# Mutating a minibinder against a methylase from Bacilli

The target was a methylase from Bacilli, possibly a single domain of it, with this sequence: MTLTTAQINELLGIKESYKASDRLMEILFDSKEKRESLFKAFLEIEPNLDYDWFHVYFQDEHADRKLKKQDFTPRGITDLLVGLAGASDTYFEATAGTGGIVIQHWWQSPFCYYCVEELSDRAFPFLLFNLAIRNINGTAYHGDSLTQEWENVYELTIGEQFSDITRRGAL

The starting design was this 67-residue minibinder: SNVDYERAFEEFKRLVIEVYRELKERYGDSIIAIGEWSVREGEAYIYALNVKVSNTFELVMEVPIRN

Here is the predicted structure of the unmutated complex.
């Protein structure tokens, strides 16, 4: 089941989808309680974590295509890493967008450390949301991968149900 | 030591970014590159996908992790 634009707007308390990114950052950093209440409210409507819920919301043709083509698996490495890897195995992606490929990889390798980078102010709050709701251990860099210039760096640490998010500032 | 792995991982990230840059210059904005890092195997792997032509990541490079 795919979350609709209307459902996402209602959950975020907004009327227009272009306000979503700023509103989401507000909620994510207001308090742990509000962040986790938002995650629980989304999960009550859509319990399936194996895809990026926001691909339709962004109307990104590449994001929609990525979701529809979820049957990729990096050969050999995923089987070995999932069974043996523990916390020291790491996934890296520059230009992660809202995390569509991250989620596809995470579904098969949930114990990996996720290191991701994204420039877009519009996409980045949803990347952060998608990581934290999945209780992912990792680091998200907001800024330009090609120049290595970062606005902020966020650490995600495993919590009881959802990642804790810590802002570290520019590096 | 942690310092050694951190430096090696930063070097690995640069390689993933270079693969991304080269493929993007050649094939356009349809390129995705990812890196997978395995401490147990002592190896790292770079995969790429051109979403206009495939839905399967292809191995581009295997990189030994220096000890």
């Amino acid at each position: 089941m795919t979350l609709t634009t209307a459902q996402i707007n209602e959950l975020l308390g907004i009327k227009e989808s272009y306000k979503a990114s700023d509103r989401l950052m507000e909620i994510l950093f207001d308090s742990k309680e509000k962040r986790e209440s938002l995650f629980k409210a989304f999960l009550e409507i859509e319990p399936n974590l194996d895809y990026d819920w926001f691909h339709v919301y962004f109307q990104d043709e590449h994001a929609d295509r990525k979701l529809k083509k979820q049957d990729f698996t990096p050969r050999g490495i995923t089987d070995l890493l999932v069974g043996l890897a523990g916390a020291s195995d790491t996934y890296f992606e520059a230009t992660a967008g809202t995390g569509g490929i991250v989620i596809q990889h995470w579904w098969q390798s949930p114990f990996c450390y996720y290191c991701v980078e994204e420039l877009s102010d519009r996409a980045f709050p949803f990347l952060l949301f998608n990581l934290a709701i999945r209780n992912i251990n990792g680091t998200a860099y907001h800024g330009d991968s090609l120049t290595q210039e970062w606005e902020n760096v966020y650490e995600l640490t495993i919590g009881e149900q959802f990642s804790d998010i810590t802002r570290r500032g520019a590096l | 030591s942690n310092v050694d792995y951190e430096r090696a991982f930063e070097e690995f990230k640069r390689l993933v970014i270079e693969v991304y840059r080269e493929l993007k210059e050649r094939y356009g904005d349809s390129i995705i590159a990812i890196g997978e890092w395995s401490v147990r195997e002592g190896e790292a792997y770079i995969y790429a996908l051109n979403v206009k032509v495939s839905n399967t990541f292809e191995l581009v490079m295997e990189v030994p992790i220096r000890n």

Every structure and binding outcome described here came from computational prediction, and none was measured.

1. The first mutant was Ile34Trp, in the binder's first strand, where isoleucine lay against the target's Tyr91 and Glu93. Predicted affinity decreased sharply, and the starting sequence remained the working design. The model could no longer place the binder with confidence. A likely reason is that tryptophan's broad, rigid ring needed more room than this spot offered.

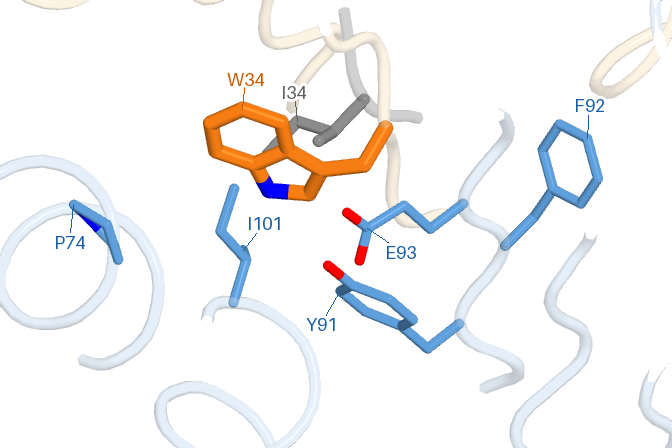
Ile34Trp near the target's Tyr91, Phe92 and Glu93, with the old side chain in gray, the new one in orange and target residues in blue. Only one of the repeated predictions is pictured each time, with dashes for its possible hydrogen bonds; the discussion ignores those that don't recur across predictions.

2. Lys13Leu altered the binder's first helix. The lysine rested on the target's Phe92 and formed a salt bridge with its Glu117. The result was a large predicted loss, so lysine stayed. No reliable bound arrangement emerged. Leucine can cover an aromatic ring but cannot pair with a carboxylate, which suggests that the positive charge mattered here.

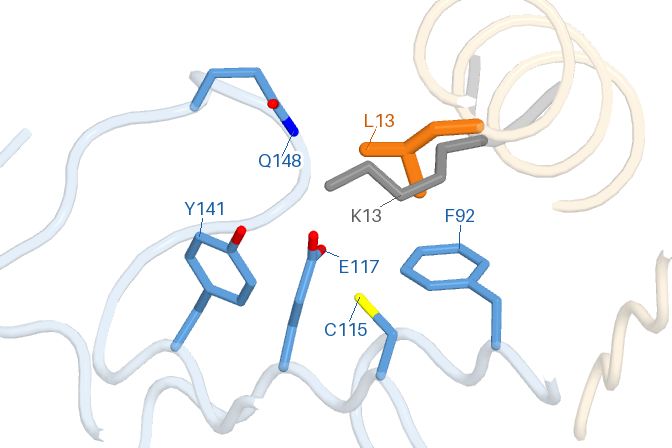
Lys13Leu with the target's Phe92, Glu117 and Gln148.

3. In the binder's second strand, Tyr47Ala removed a ring that touched the target's Pro74 and hydrogen-bonded to the backbone of its Arg75. This mutant was far less likely to bind, by the model, and was dropped. Its position on the target became uncertain. Alanine gives up both the ring and the hydroxyl, and either could have been supporting the interface or the binder's own fold.

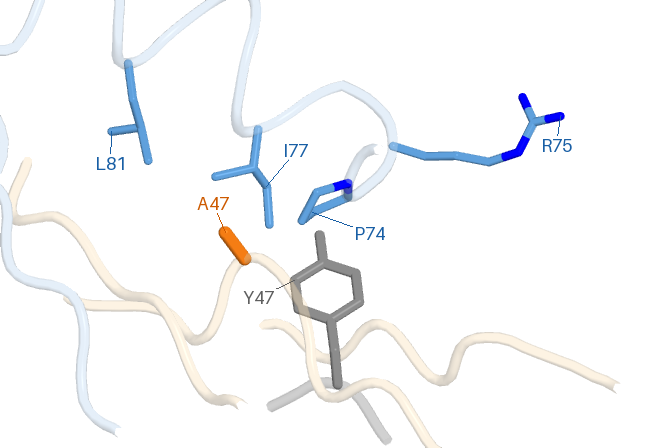
Tyr47Ala beside the target's Pro74 and Arg75.

4. Val39Thr changed the loop just after the binder's first strand. The valine leaned on the target's Ser88 and made a backbone hydrogen bond to its Asp89. Predicted binding was greatly improved, and this mutant became the working design. Threonine kept the backbone bond, sat against Asp89 and added a hydrogen bond to it. The binder also shifted: its Arg21 reached the target's Leu146, its Glu36 met Ser88, and its Trp37 paired backbones with Asp89. Threonine is shaped like valine but carries a hydroxyl, which probably helped anchor this end of the strand.

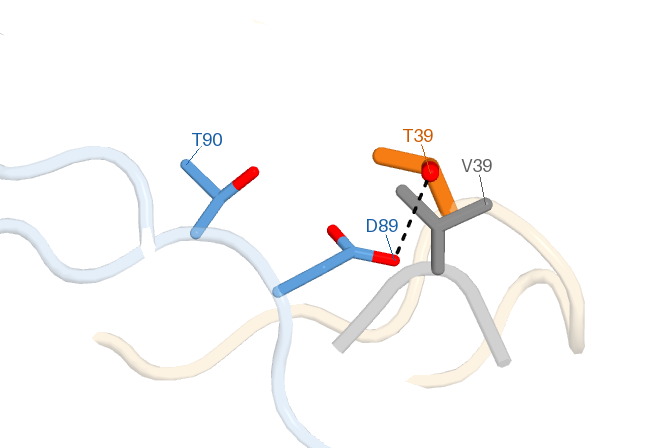
Val39Thr with the target's Asp89 and Thr90.

5. Next came Asn55Asp, at a binder loop residue that contacted the target's Phe72. The mutation was predicted to be very harmful and was not kept. The model found no convincing placement for the binder. Aspartate is about the size of asparagine, so the new charge or the loss of the amide's hydrogen-bond donor may have been responsible.

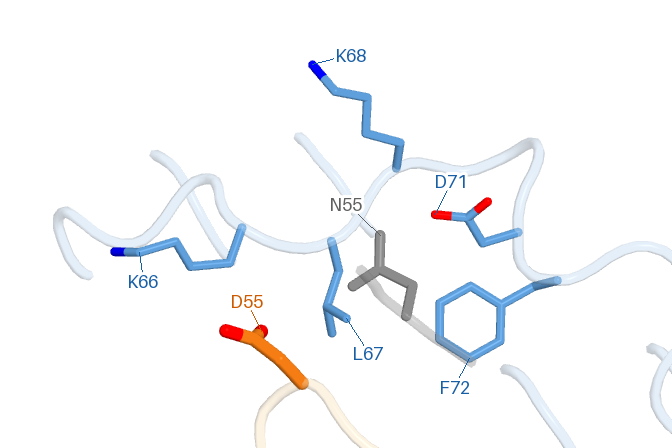
Asn55Asp near the target's Lys68, Asp71 and Phe72.

6. Ala33Val enlarged a residue in the binder's first strand whose backbone was hydrogen-bonded to that of the target's Ala94. Predicted affinity decreased, and alanine was retained. Valine only grazed the target's Glu93 and Ala94, without the backbone bond, and the binder's Asn55 left Phe72. Although valine usually suits strands, its branched side chain may have disturbed the local fit.

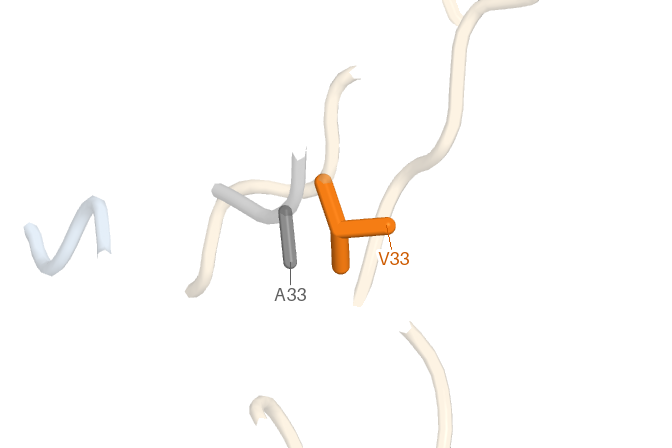
A close view of Ala33Val on the binder.

7. Ser38Asp fell late in the same strand, where serine only brushed the target's Leu84, Ala87 and Asp89. This brought a predicted gain, and the working design now carried both Asp38 and Thr39. The aspartate settled against Ala87, while the binder's Asn55 lost touch with Phe72. Closer contact with Ala87 may have helped, but the new residue also put a negative charge near Asp89, so the contacts explain the gain only in part.

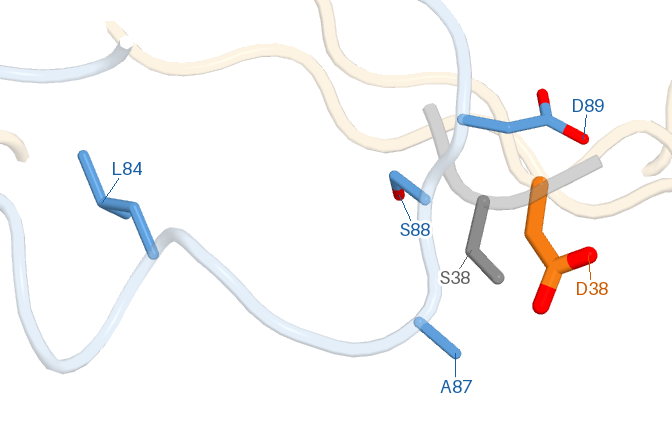
Ser38Asp among the target's Leu84, Ala87, Ser88 and Asp89.

8. Asp38Glu lengthened that side chain, which had been lying against the target's Ala87 and close to Asp89. Predicted binding was strongly reduced, and aspartate stayed. Glutamate merely skimmed Ala87, Ser88 and Asp89. The binder's Tyr5 gained a hydrogen bond to the target's Thr90, but its Phe12 came off Phe92 and its Lys13 lost a bond to Gln148. With the charge the same, the extra length was the likely problem.

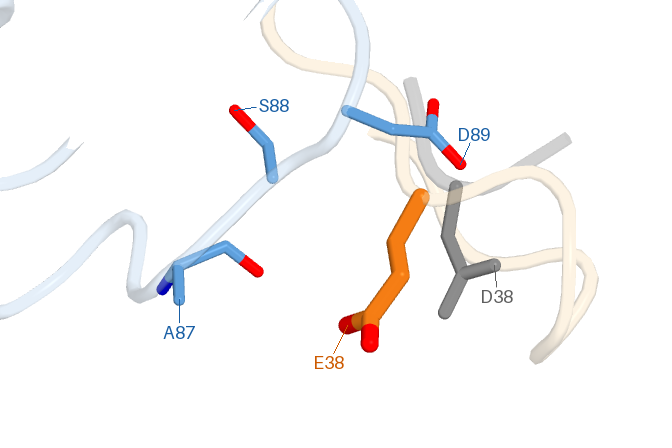
Asp38Glu with the target's Ala87, Ser88 and Asp89.

9. Back in the binder's first helix, Phe9Leu replaced a ring that covered the target's Thr90 and Cys115. Predicted binding was essentially unchanged, and the working design kept phenylalanine. Leucine hardly reached Thr90, while the binder's Lys13 picked up Cys115 and gave up its hydrogen bond to Gln148. Apparently neither the ring nor that bond was essential.

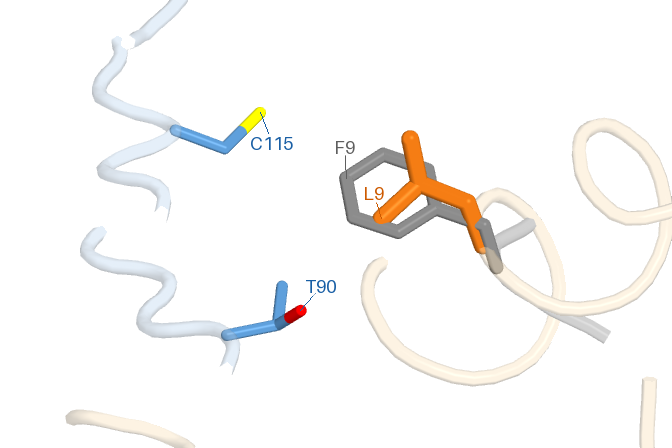
Phe9Leu facing the target's Thr90 and Cys115.

10. Val51Ile added a carbon to a binder loop residue that made only glancing contact with the target's Gln70. The mutation was predicted to be harmless, with no clear benefit, and was not adopted. Isoleucine touched Gln70 and Phe72 and made a backbone hydrogen bond to Gln70, and the binder's Thr56 settled on Leu80. These additions seem to have lain at an edge of the interface that contributed little.

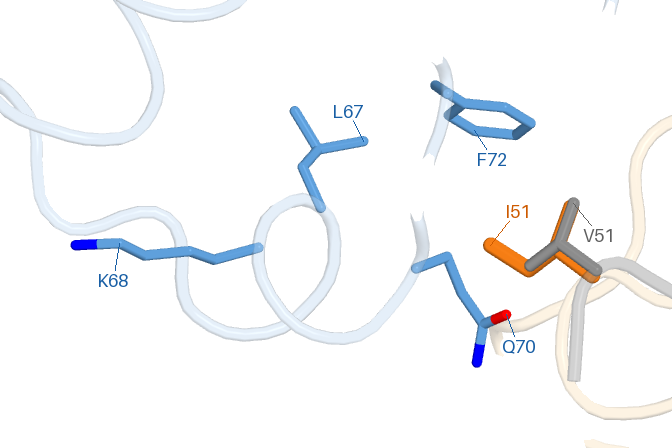
Val51Ile near the target's Gln70 and Phe72.

11. Thr56Ile was another binder loop mutation, at a threonine only just in reach of the target's Leu80. The model rated this mutant less likely to bind, so threonine remained. Isoleucine found no lasting partner on the target, and the binder's Ile34 took over from its Phe57 in contacting the target's Ile101. Losing the hydroxyl, or adding bulk, may have reshaped the loop and displaced Phe57.

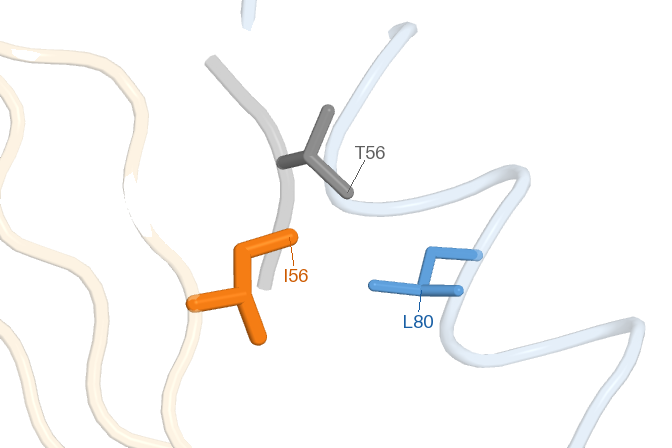
Thr56Ile with the target's Leu80.

12. Glu36Ser shortened a side chain in the binder's first strand that lay along the target's Leu84 and hydrogen-bonded to its His105. Predicted affinity decreased steeply, and the mutant was discarded. Serine bonded to the target's Ser88 instead, and the binder's Lys13 lost its bond to Gln148. Serine was probably too short to serve Leu84 and His105, both of which sit in helices of the target.

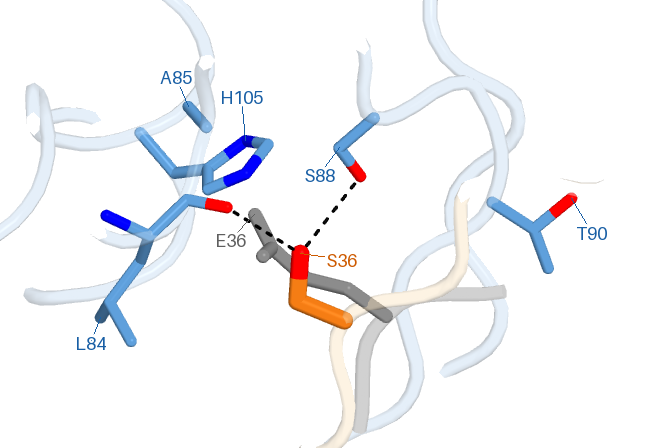
Glu36Ser with the target's Leu84, Ser88 and His105.

13. Thr39Val restored the binder's original loop residue, this time beside Asp38. The threonine had touched the target's Asp89 and hydrogen-bonded to it through both backbone and side chain. A large predicted loss followed, and threonine was kept. Valine preserved the contact and the backbone bond, lacking only the side-chain bond. Together with the fourth mutant, this pointed to the hydroxyl as the valuable feature.

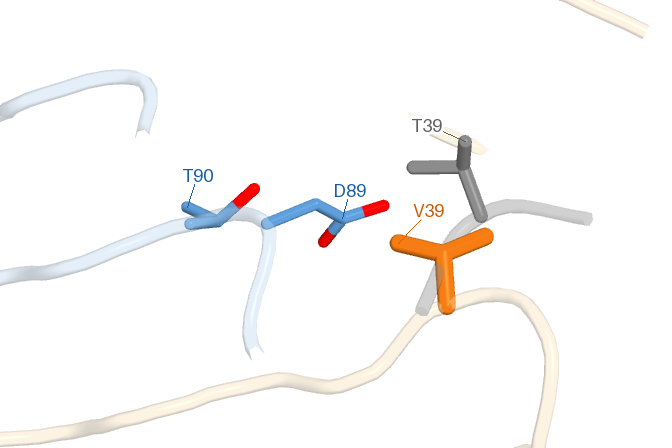
Thr39Val beside the target's Asp89 and Thr90.

14. Val51Gln put a polar residue at the binder loop position that lightly touched the target's Gln70. Predicted affinity held about level, and valine stayed. Glutamine rested against the target's Phe72. Since valine, isoleucine and glutamine all fared alike, this position appeared to be tolerant of both size and polarity.

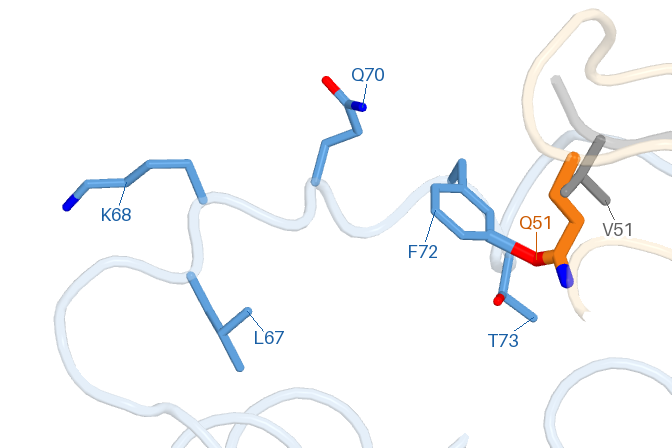
Val51Gln near the target's Gln70, Phe72 and Thr73.

15. Asn55Ala trimmed a binder loop residue that by now had no stable contact with the target. Predicted binding was greatly reduced, and asparagine was retained. Alanine made no stable contact either. The binder's Phe57 left the target's Ile101, although its Ile34 reached that residue, its Ala33 paired backbones with Ala94, and its Glu36 lay closer against His105. Direct contacts at position 55 do not explain the loss. With aspartate also poorly tolerated, the asparagine's amide may have been holding the loop in shape.

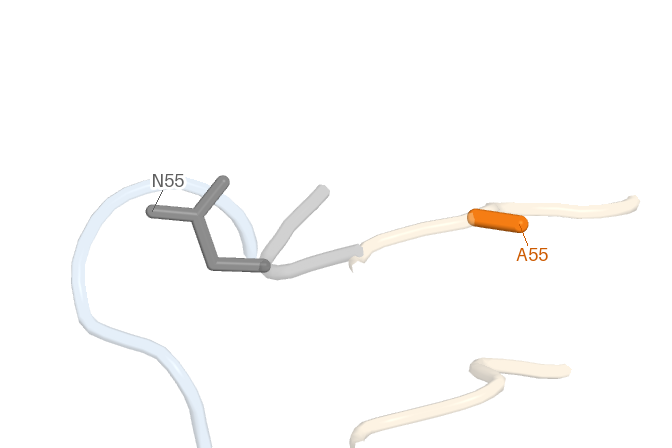
A close view of Asn55Ala on the binder.

16. Lys13Arg returned to the binder's first helix, where lysine touched the target's Phe92, formed a salt bridge with Glu117 and hydrogen-bonded to Gln148. There was neither a clear predicted gain nor a loss, and lysine stayed. Arginine kept Phe92 and the salt bridge, lay against Gln148 and bonded to the backbone of Ser145. Elsewhere, the binder's Glu36 drew closer to His105 and its Arg21 lost a hydrogen bond to Leu146. Set beside the leucine mutant, this suggested that a long, positive side chain was what counted.

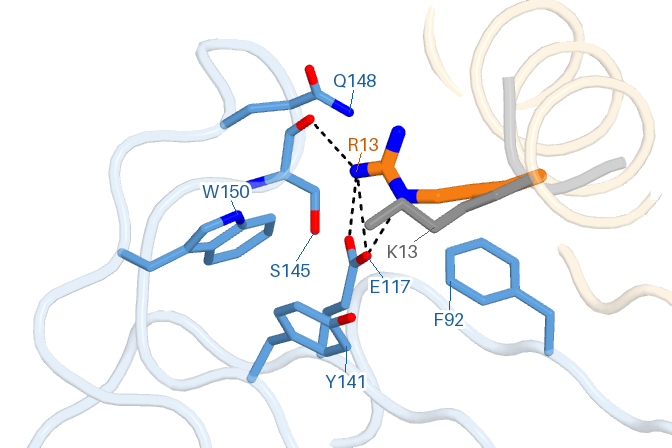
Lys13Arg with the target's Phe92, Glu117, Ser145 and Gln148.

17. Val16Tyr, one turn along that helix, enlarged a residue that sat on the target's Phe92. By the model, this mutant was much less likely to bind, and it was set aside. Tyrosine touched Phe92 and Ala94 and hydrogen-bonded to the Ala94 backbone. However, the binder moved, its Ile17 losing Phe92 and its Tyr47 losing Leu84. The larger ring probably made its own contacts at the cost of the overall fit.

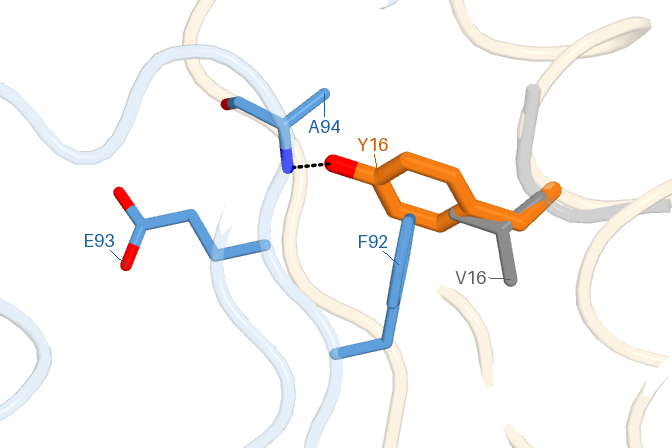
Val16Tyr with the target's Phe92, Glu93 and Ala94.

18. Glu36Gln removed the charge from the binder strand residue that touched the target's Leu84 and hydrogen-bonded to His105. Predicted binding was about the same, and glutamate remained. Glutamine kept both interactions and added contact and a hydrogen bond with Ser88. Given the result with serine, reach and hydrogen bonding seemed to matter more here than charge.

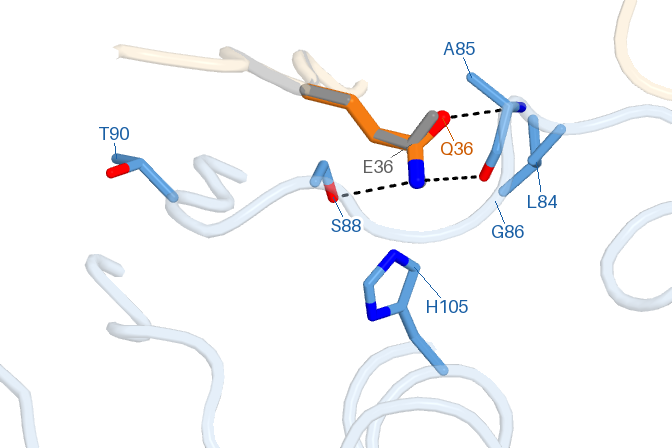
Glu36Gln with the target's Leu84, Ser88 and His105.

19. Arg21Lys changed a residue in the binder's first helix that lay against the target's Leu146 and hydrogen-bonded to its backbone. The mutation was predicted to be neutral, and arginine was kept. Lysine still touched Leu146 but made no hydrogen bond, which suggests that the bond added little.

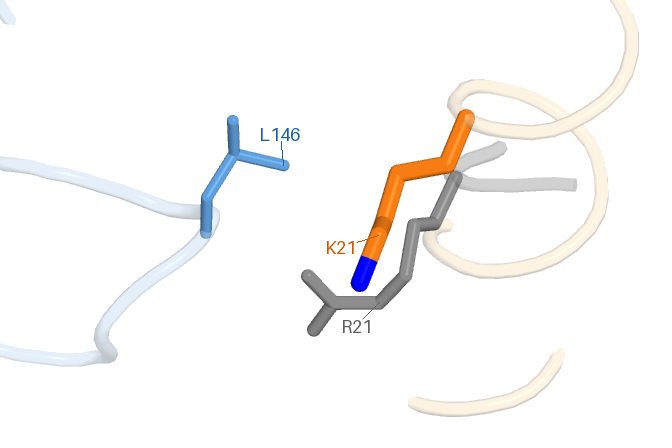
Arg21Lys beside the target's Leu146.

The best design overall was the seventh mutant, carrying Ser38Asp and Val39Thr. The model placed it confidently and rated it far more likely to bind than the starting design. Its sequence was: SNVDYERAFEEFKRLVIEVYRELKERYGDSIIAIGEWDTREGEAYIYALNVKVSNTFELVMEVPIRN

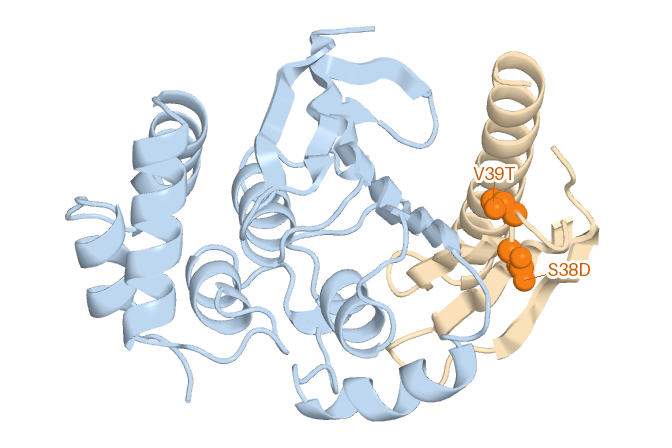
The whole final complex, with the target in pale blue, the binder in pale orange and the side chains that differ from the start as orange spheres.

Against this target, the predictions favored a binder strand paired with the target's strand, through backbone bonds from the binder's Gly35 to Phe92 and from its Trp37 to Asp89 and Thr90. Along that binder strand and just beyond it, they favored alanine at 33, a moderately sized hydrophobic residue at 34, a long hydrogen-bonding side chain at 36 for the target's Leu84 and His105, aspartate at 38 against Ala87, and threonine at 39 for Asp89.

They also favored a helix covering the target's Phe92 with the binder's Phe12, Val16 and Ile17, and offering lysine or arginine at 13 to the target's Glu117. The binder's Tyr47, finally against Leu84, was worth keeping, as were Asn55 and Thr56 in the loop that brought Phe57 to the target's Ile101. Binder positions 9, 21 and 51 tolerated the replacements tried. The predictions argued against large rings at 16 or 34, a shorter side chain at 36, a longer one at 38, and losing the charge at 13 or the hydroxyl at 39.